Scientist: The target is translation initiation factor 1A from Archaea, possibly one domain of it: MVMPGDGQLFGKVIKLVGGDNIIVKCTDGKVRTCRIRGKIKRRMWIRDNDLVLIAPWDFQSDKADIIWRYIAAHAEKIKQDGHLTGLEV
The starting antibody, heavy chain and then light, each numbered straight through from its first residue: VH: EVQLQQSGAELVKPGASVKLSCTASGFSLEYLDVHWVKQRPEQGLEWIGRISTYFGSTKYDPKFQGKATITADTSSNSAYLQLSSLTSEDTAVYYCSRMVVMSDDDYWGQGTLVTVSA VL: DIQMTQSPSSLSASLGGKVTITCKASQDIYKYLAWYQHKPGKGPRLLIHYASSLQPGIPSRFSGSGSGRDYSFSISNLEPEDIATYYCLQGRLDYTFGGGTKLEIK

Here is the predicted structure of the unmutated complex.
Amino acid sequence: MVMPGDGQLFGKVIKLVGGDNIIVKCTDGKVRTCRIRGKIKRRMWIRDNDLVLIAPWDFQSDKADIIWRYIAAHAEKIKQDGHLTGLEV
Amino acid sequence: EVQLQQSGAELVKPGASVKLSCTASGFSLEYLDVHWVKQRPEQGLEWIGRISTYFGSTKYDPKFQGKATITADTSSNSAYLQLSSLTSEDTAVYYCSRMVVMSDDDYWGQGTLVTVSA
Amino acid sequence: DIQMTQSPSSLSASLGGKVTITCKASQDIYKYLAWYQHKPGKGPRLLIHYASSLQPGIPSRFSGSGSGRDYSFSISNLEPEDIATYYCLQGRLDYTFGGGTKLEIK
Repeated sequence: MVMPGDGQLFGKVIKLVGGDNIIVKCTDGKVRTCRIRGKIKRRMWIRDNDLVLIAPWDFQSDKADIIWRYIAAHAEKIKQDGHLTGLEV
Repeated sequence: EVQLQQSGAELVKPGASVKLSCTASGFSLEYLDVHWVKQRPEQGLEWIGRISTYFGSTKYDPKFQGKATITADTSSNSAYLQLSSLTSEDTAVYYCSRMVVMSDDDYWGQGTLVTVSA
Repeated sequence: DIQMTQSPSSLSASLGGKVTITCKASQDIYKYLAWYQHKPGKGPRLLIHYASSLQPGIPSRFSGSGSGRDYSFSISNLEPEDIATYYCLQGRLDYTFGGGTKLEIK
């Protein structure tokens, strides 16, 4: 199960918007406009309410790449372990 | 310019209810959580609960379950705390907050004093 | 449920001195911890987020550290404006404040 490295955060997908942009609420309380990281775009099916791993951009911290999507079983485990307190519905 | 502005002080009788308001200016509450915190001089700070405004869902500390009801209205960019069946234990200052442990994006209202007096 | 034990409950120190406040969690909180300053008549002020990250505009004489269950907060070169009550806040499982530390400067 992939966990955040330095500078990476969990996020919950709020909605998909135009231009391949995805609005994500992150564990640091910020809401970011995200895009799926380049070459892995075709391997991810991102939907509303999915748990994702994001990497904020160095000079535009209101933007980030989505680098991983968690299956429901892993998302529930991460929630039960207490890593998603700011993202609970 | 970013503010959470709270409603004014309340003097209420035991057994009554009160509804406090918290209005954001300079930013939108639409995708954010709003937290409420109780402060009594000798008891310190206590987390009451929060609302996730986009989803409309709430979560409360068990001590406030049944006592507190948190709501939000995105059209007025406001959140509310209702306290029911007031007793002297409910006399406190109540804060609304964009309380976030993981980042610098943290804002607090000025607080609302609620006094419960016979 | 995570309990936070904050120590000491009060302390008195001299101007220019250094104080240290601790918080111990009942379980690992993975650095999901903040430190707040609270003065009468004002809302709480966030000083440190994520255990050790200083807020913009807060002097470097404030610092935080720790991991696991054990966290520390220090103020060096104490100034008169540091008279306040200080709280830790954990954010791993819901939110729990420490009991607070009332700082006086003699």
Structures and outcomes alike are computed, not measured: the binding calls come from how a model scores the interface.

Scientist: The first trial is heavy F55W. F55 sits in CDR-H2 and packs against target V89. Does F55W leave binding unchanged?

Colleague: No, predicted binding goes up, so W55 joins the baseline. The new side chain packs on target I14 and along K12 and K25, and it hydrogen-bonds to N49. Tryptophan is larger than phenylalanine and has a ring N–H, which probably lets it combine greasy contact with a polar one.

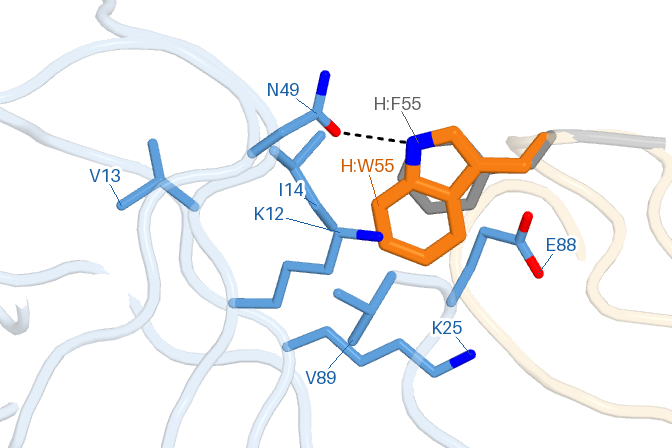
Close-up of heavy F55W, with the old side chain in gray, the new one in orange and target residues K12, V13, I14, K25, N49, E88 and V89 in blue. These views use one predicted model apiece and draw its polar contacts as dashes; some don't hold up in repeat predictions, and the text doesn't count them.

Scientist: Now the light chain. Y95, in CDR-L3, packs on target T85. If we swap in the Y95S variant, does the binder hold onto the target any differently?

Colleague: Yes, it is predicted to lose hold, and by a large margin. The model can't settle on a reliable placement for S95, so there are no new contacts to read. Serine is small and has no ring, so the likely loss is the broad surface that tyrosine lays against T85. The baseline keeps Y95.

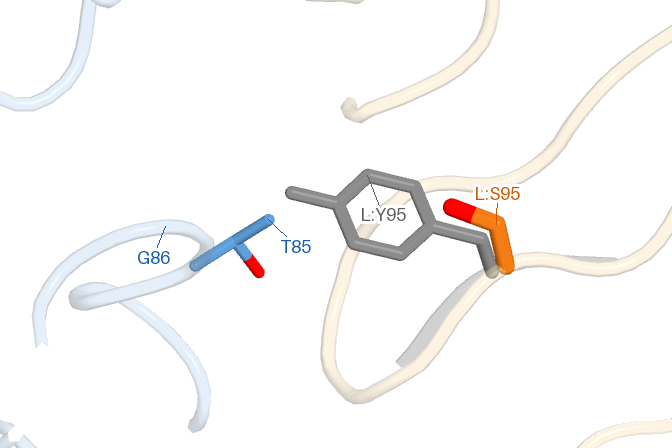
Close-up of light Y95S beside target residues T85 and G86.

Scientist: Next is light R92K, also in CDR-L3. The R92 side chain hydrogen-bonds to the backbone of target D81 and packs on G82, while its own backbone hydrogen-bonds to T85. If the R92K variant were made, would it lose grip on the target?

Colleague: Yes, its grip would loosen badly, according to the prediction. The interface is no longer placed with confidence. Lysine keeps the positive charge, so charge alone doesn't seem to be enough; arginine's wider, flatter end group may be what this spot needs. R92 stays.

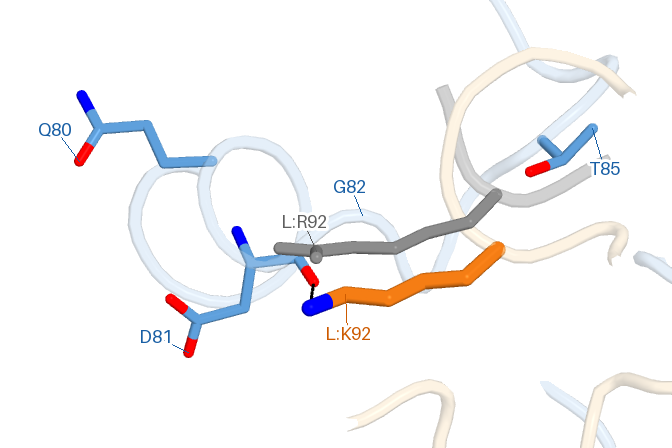
Close-up of light R92K with target residues Q80, D81, G82 and T85.

Scientist: Back to light Y95, still packed on target T85, but this time the ring is kept. Evaluate Y95F: better binder, worse binder, or equivalent?

Colleague: Worse binder, by prediction, though the drop is smaller than with Y95S. F95 still packs on T85. The swap removes only the hydroxyl, and no hydrogen bond from that group shows up in the baseline, so the contacts don't explain the loss. The baseline is unchanged.

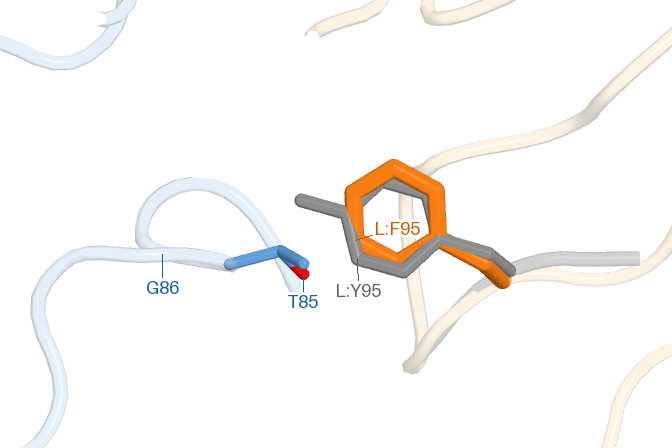
Close-up of light Y95F beside target residues T85 and G86.

Scientist: Light R92 again, with its links to target D81, G82 and T85. Does R92L leave binding unchanged?

Colleague: No, predicted binding goes down, again by a lot, and no trustworthy placement comes out. Leucine has bulk but no charge and nothing to hydrogen-bond with, so its side chain can't replace the bond to the D81 backbone. R92 stays in the baseline.

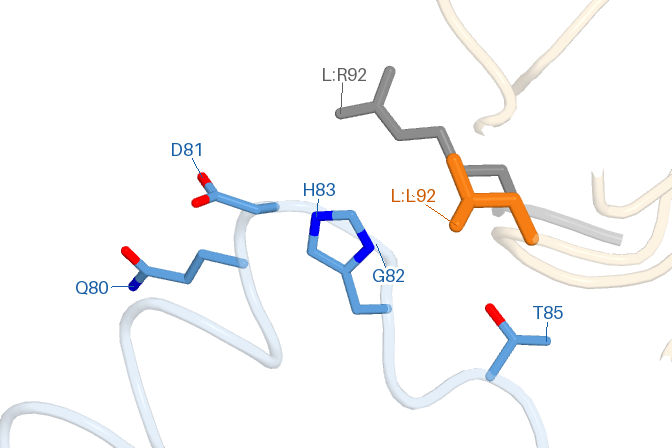
Close-up of light R92L, the variant laid onto the earlier design's pose, with target residues Q80, D81, G82, H83 and T85.

Scientist: Over to CDR-L1, where light Y30 packs on target H83. If we swap in the Y30N variant, does the binder hold onto the target any differently?

Colleague: Yes, it loses its hold in the prediction, and heavily. The model isn't sure where N30 would sit. Asparagine is short and polar with no ring, so it probably can't cover H83 as tyrosine does. The baseline keeps Y30.

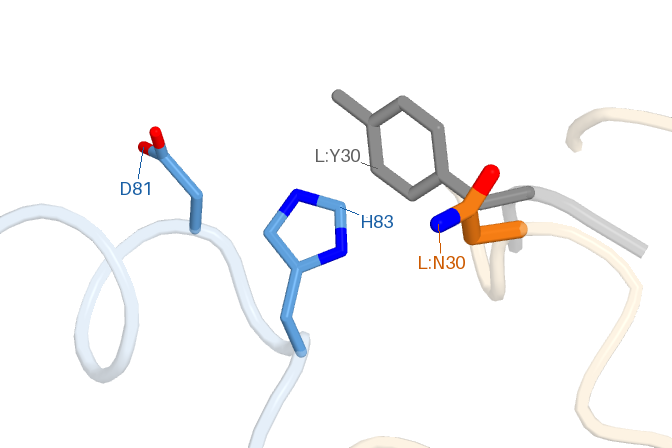
Close-up of light Y30N with target residues D81 and H83.

Scientist: On the heavy chain, M102 in CDR-H3 packs on target D28. If the M102G variant were made, would it lose grip on the target?

Colleague: Yes, its grip is predicted to loosen greatly, and the interface can't be placed reliably. Glycine has no side chain to pack with, and it also makes a loop more flexible; either could contribute. M102 remains.

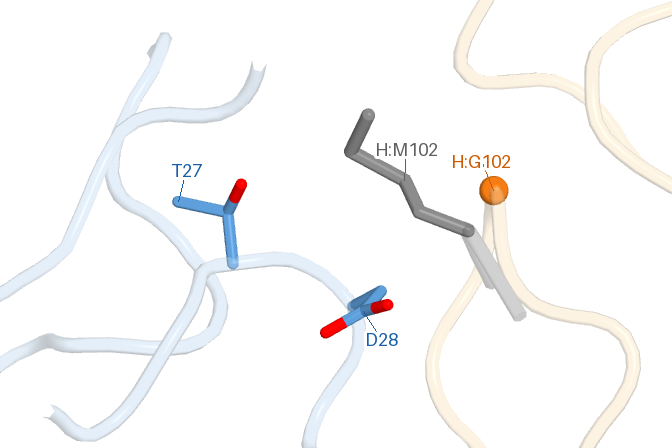
Close-up of heavy M102G beside target residues T27 and D28.

Scientist: Light Y32, in CDR-L1, both packs on target H83 and hydrogen-bonds to it. Evaluate Y32N: better binder, worse binder, or equivalent?

Colleague: Much the worse binder, as modelled, with no dependable placement. Asparagine can still hydrogen-bond, but it is smaller and has no ring, so the lost packing is the likelier problem. The baseline stands.

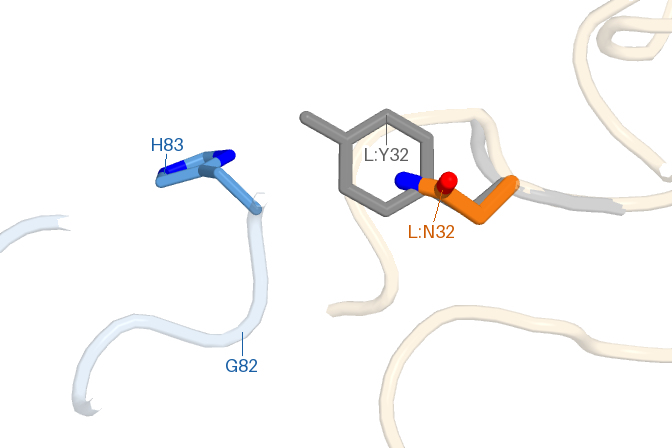
Close-up of light Y32N, the variant laid onto the earlier design's pose, with target residues G82 and H83.

Scientist: Light Y30 once more, the residue packed on target H83, now with a longer polar side chain. Does Y30Q leave binding unchanged?

Colleague: No, predicted binding goes down, as far out of favor as Y30N. Once more the model offers no placement to rely on. Glutamine adds length but still no ring, which suggests that the aromatic face matters here. Y30 stays.

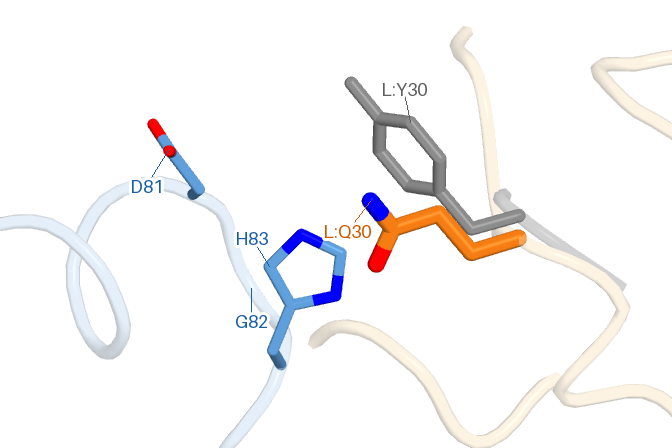
Close-up of light Y30Q, the variant laid onto the earlier design's pose, with target residues D81, G82 and H83.

Scientist: Light L93, in CDR-L3, makes only glancing contact with target G82 and T85. If we swap in the L93P variant, does the binder hold onto the target any differently?

Colleague: Yes, it is predicted to hold on better, and P93 enters the baseline. P93 itself touches the target only lightly, at G82, L84, T85 and G86. More changes around it: heavy M102 now packs on T85, the light Y30 side chain bonds to the backbone of D81, and light Y32 shifts its bond from the H83 side chain to the H83 backbone. In exchange, the R92 backbone bond to T85 and the Y95 packing on T85 disappear. Proline is rigid, so it may favor a loop shape that suits these neighbors.

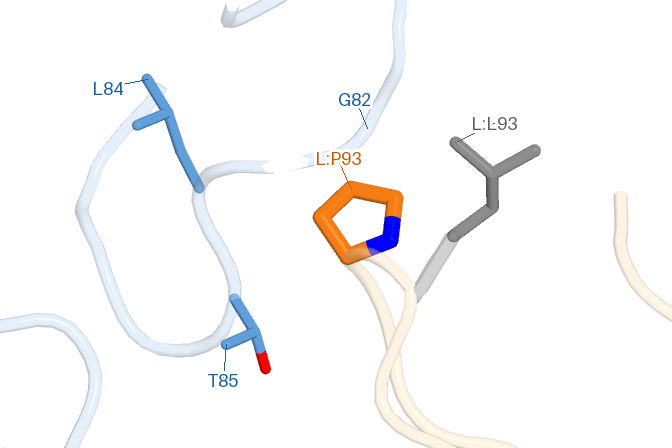
Close-up of light L93P with target residues G82, L84 and T85.

Scientist: In this new baseline, light Y32 hydrogen-bonds to the backbone of target H83 and packs on H83 and T85. If the Y32I variant were made, would it lose grip on the target?

Colleague: Yes, its grip would loosen severely, the model predicts, and the placement becomes unreliable. Isoleucine is greasy but has no ring and no side-chain hydrogen bond. Set beside Y32N, this suggests the position needs tyrosine's ring, and perhaps its hydroxyl too. Y32 stays.

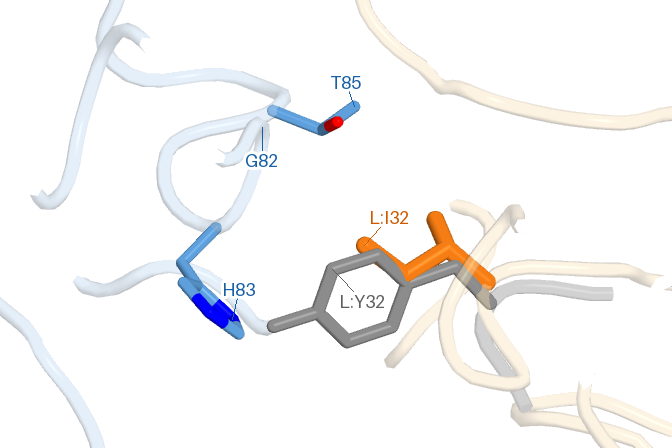
Close-up of light Y32I with target residues G82, H83 and T85.

Scientist: Heavy S103, in CDR-H3, packs on target D28 and its side chain hydrogen-bonds to the D28 backbone. Evaluate S103D: better binder, worse binder, or equivalent?

Colleague: Far worse binder in the prediction, with no confident placement. Aspartate brings a negative charge next to D28, which is also negative, so repulsion is the likely cause. S103 is kept.

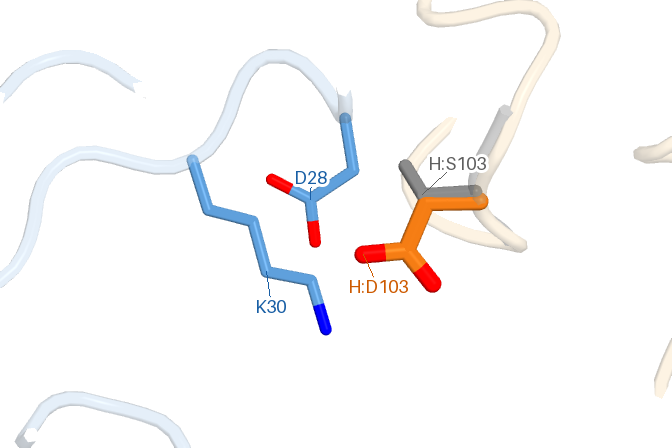
Close-up of heavy S103D, the variant laid onto the earlier design's pose, with target residues D28 and K30.

Scientist: Heavy L32, in CDR-H1, only brushes target K25, G29 and V31. Does L32Y leave binding unchanged?

Colleague: No, predicted binding goes down steeply, and the model loses its clear view of the interface. Tyrosine is bulkier than leucine, so crowding is possible, but the light contacts at this position don't really explain so large a drop. The baseline keeps L32.

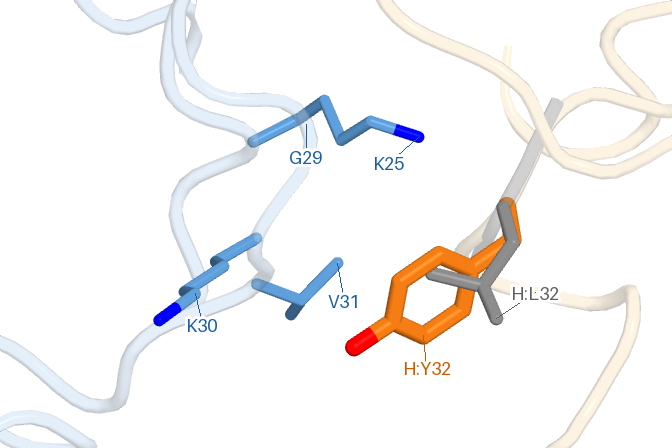
Close-up of heavy L32Y with target residues K25, G29, K30 and V31.

Scientist: Heavy R50 is in CDR-H2. In the current baseline it makes only slight contact with target L87, E88 and V89. If we swap in the R50A variant, does the binder hold onto the target any differently?

Colleague: Yes, the prediction has it holding on better, so A50 becomes part of the baseline. A50 packs on V89, heavy D33 and S52 now do so too, and the heavy S57 side chain bonds to the V89 backbone. The bond from W55 to N49 is lost. Alanine is small and uncharged, which probably makes room for V89 to sit closer.

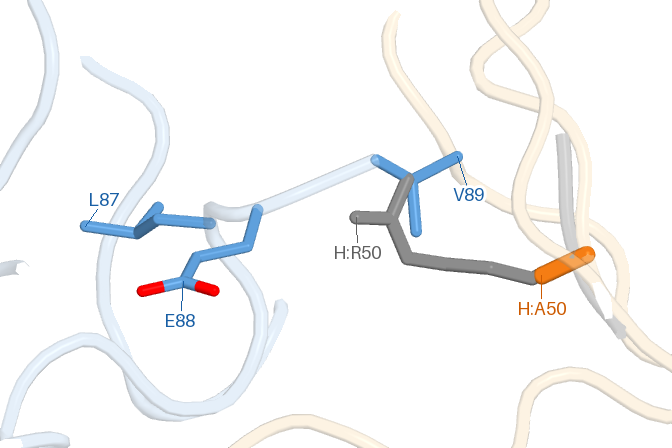
Close-up of heavy R50A with target residues L87, E88 and V89.

Scientist: Heavy D33, in CDR-H1, forms a salt bridge with target K25 and now packs on V89. If the D33T variant were made, would it lose grip on the target?

Colleague: No, its predicted grip stays about the same, and the baseline keeps D33. T33 still packs on V89 and replaces the salt bridge with a hydrogen bond to K25. The heavy Y31 backbone also bonds to K25, and W55 regains N49. Against that, S52 no longer packs on V89, K59 loses its salt bridge with E88, and S57 moves its bond from the V89 backbone to that of E88. The gains and losses may roughly cancel.

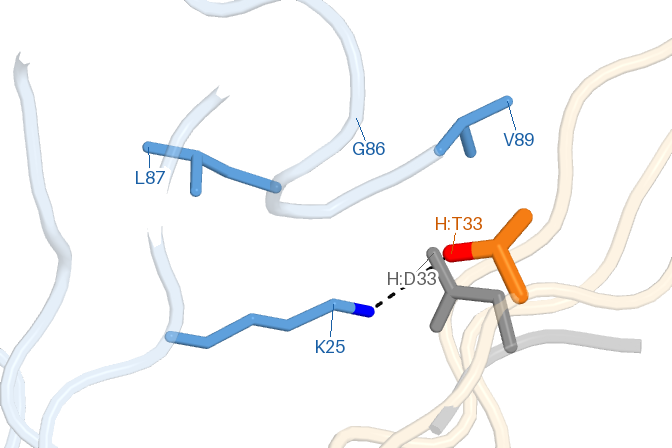
Close-up of heavy D33T with target residues K25, G86, L87 and V89.

Scientist: Light R92 still bonds to the backbone of target D81 and packs on G82. Evaluate R92G: better binder, worse binder, or equivalent?

Colleague: Far worse binder, as predicted. G92 only grazes G82 and T85, and neighboring P93 stops packing on T85 and E88. Without a side chain, glycine can't make arginine's bond to D81, the likeliest reason for the loss. R92 stays.

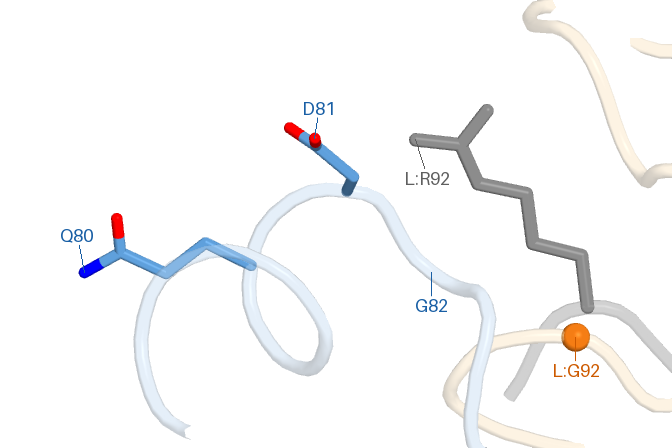
Close-up of light R92G with target residues Q80, D81 and G82.

Scientist: So which design ends up best?

Colleague: The baseline with heavy F55W, light L93P and heavy R50A, predicted to bind far better than the start: VH: EVQLQQSGAELVKPGASVKLSCTASGFSLEYLDVHWVKQRPEQGLEWIGAISTYWGSTKYDPKFQGKATITADTSSNSAYLQLSSLTSEDTAVYYCSRMVVMSDDDYWGQGTLVTVSA VL: DIQMTQSPSSLSASLGGKVTITCKASQDIYKYLAWYQHKPGKGPRLLIHYASSLQPGIPSRFSGSGSGRDYSFSISNLEPEDIATYYCLQGRPDYTFGGGTKLEIK

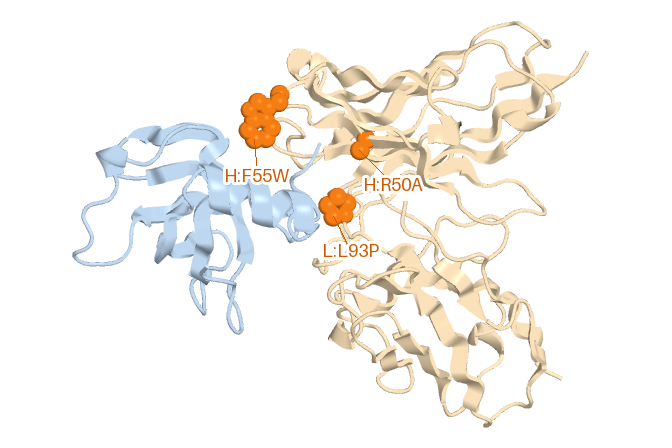
The whole final complex, with the target in pale blue, the binder in pale orange and the side chains that differ from the start as orange spheres.

Scientist: What does this target want from a binder?

Colleague: On the light chain, the predictions favor tyrosine at 30 and 32, against H83 and its neighbors; polar or greasy stand-ins without a ring fare far worse. They favor arginine at 92, reaching the D81 backbone, since lysine, leucine and glycine all fail there. Tyrosine is also best at 95, though why its hydroxyl matters is unclear. Proline at 93 helps, perhaps through loop shape.

Scientist: And on the heavy chain?

Colleague: A broad aromatic at 55, with tryptophan ahead of phenylalanine, suits the patch around K12 and I14. A small residue at 50 suits V89. Near D28, keep methionine at 102 and serine at 103, and avoid added negative charge. Leave leucine at 32 rather than tyrosine. At 33, facing K25, aspartate and threonine look interchangeable, so a full charge there seems optional.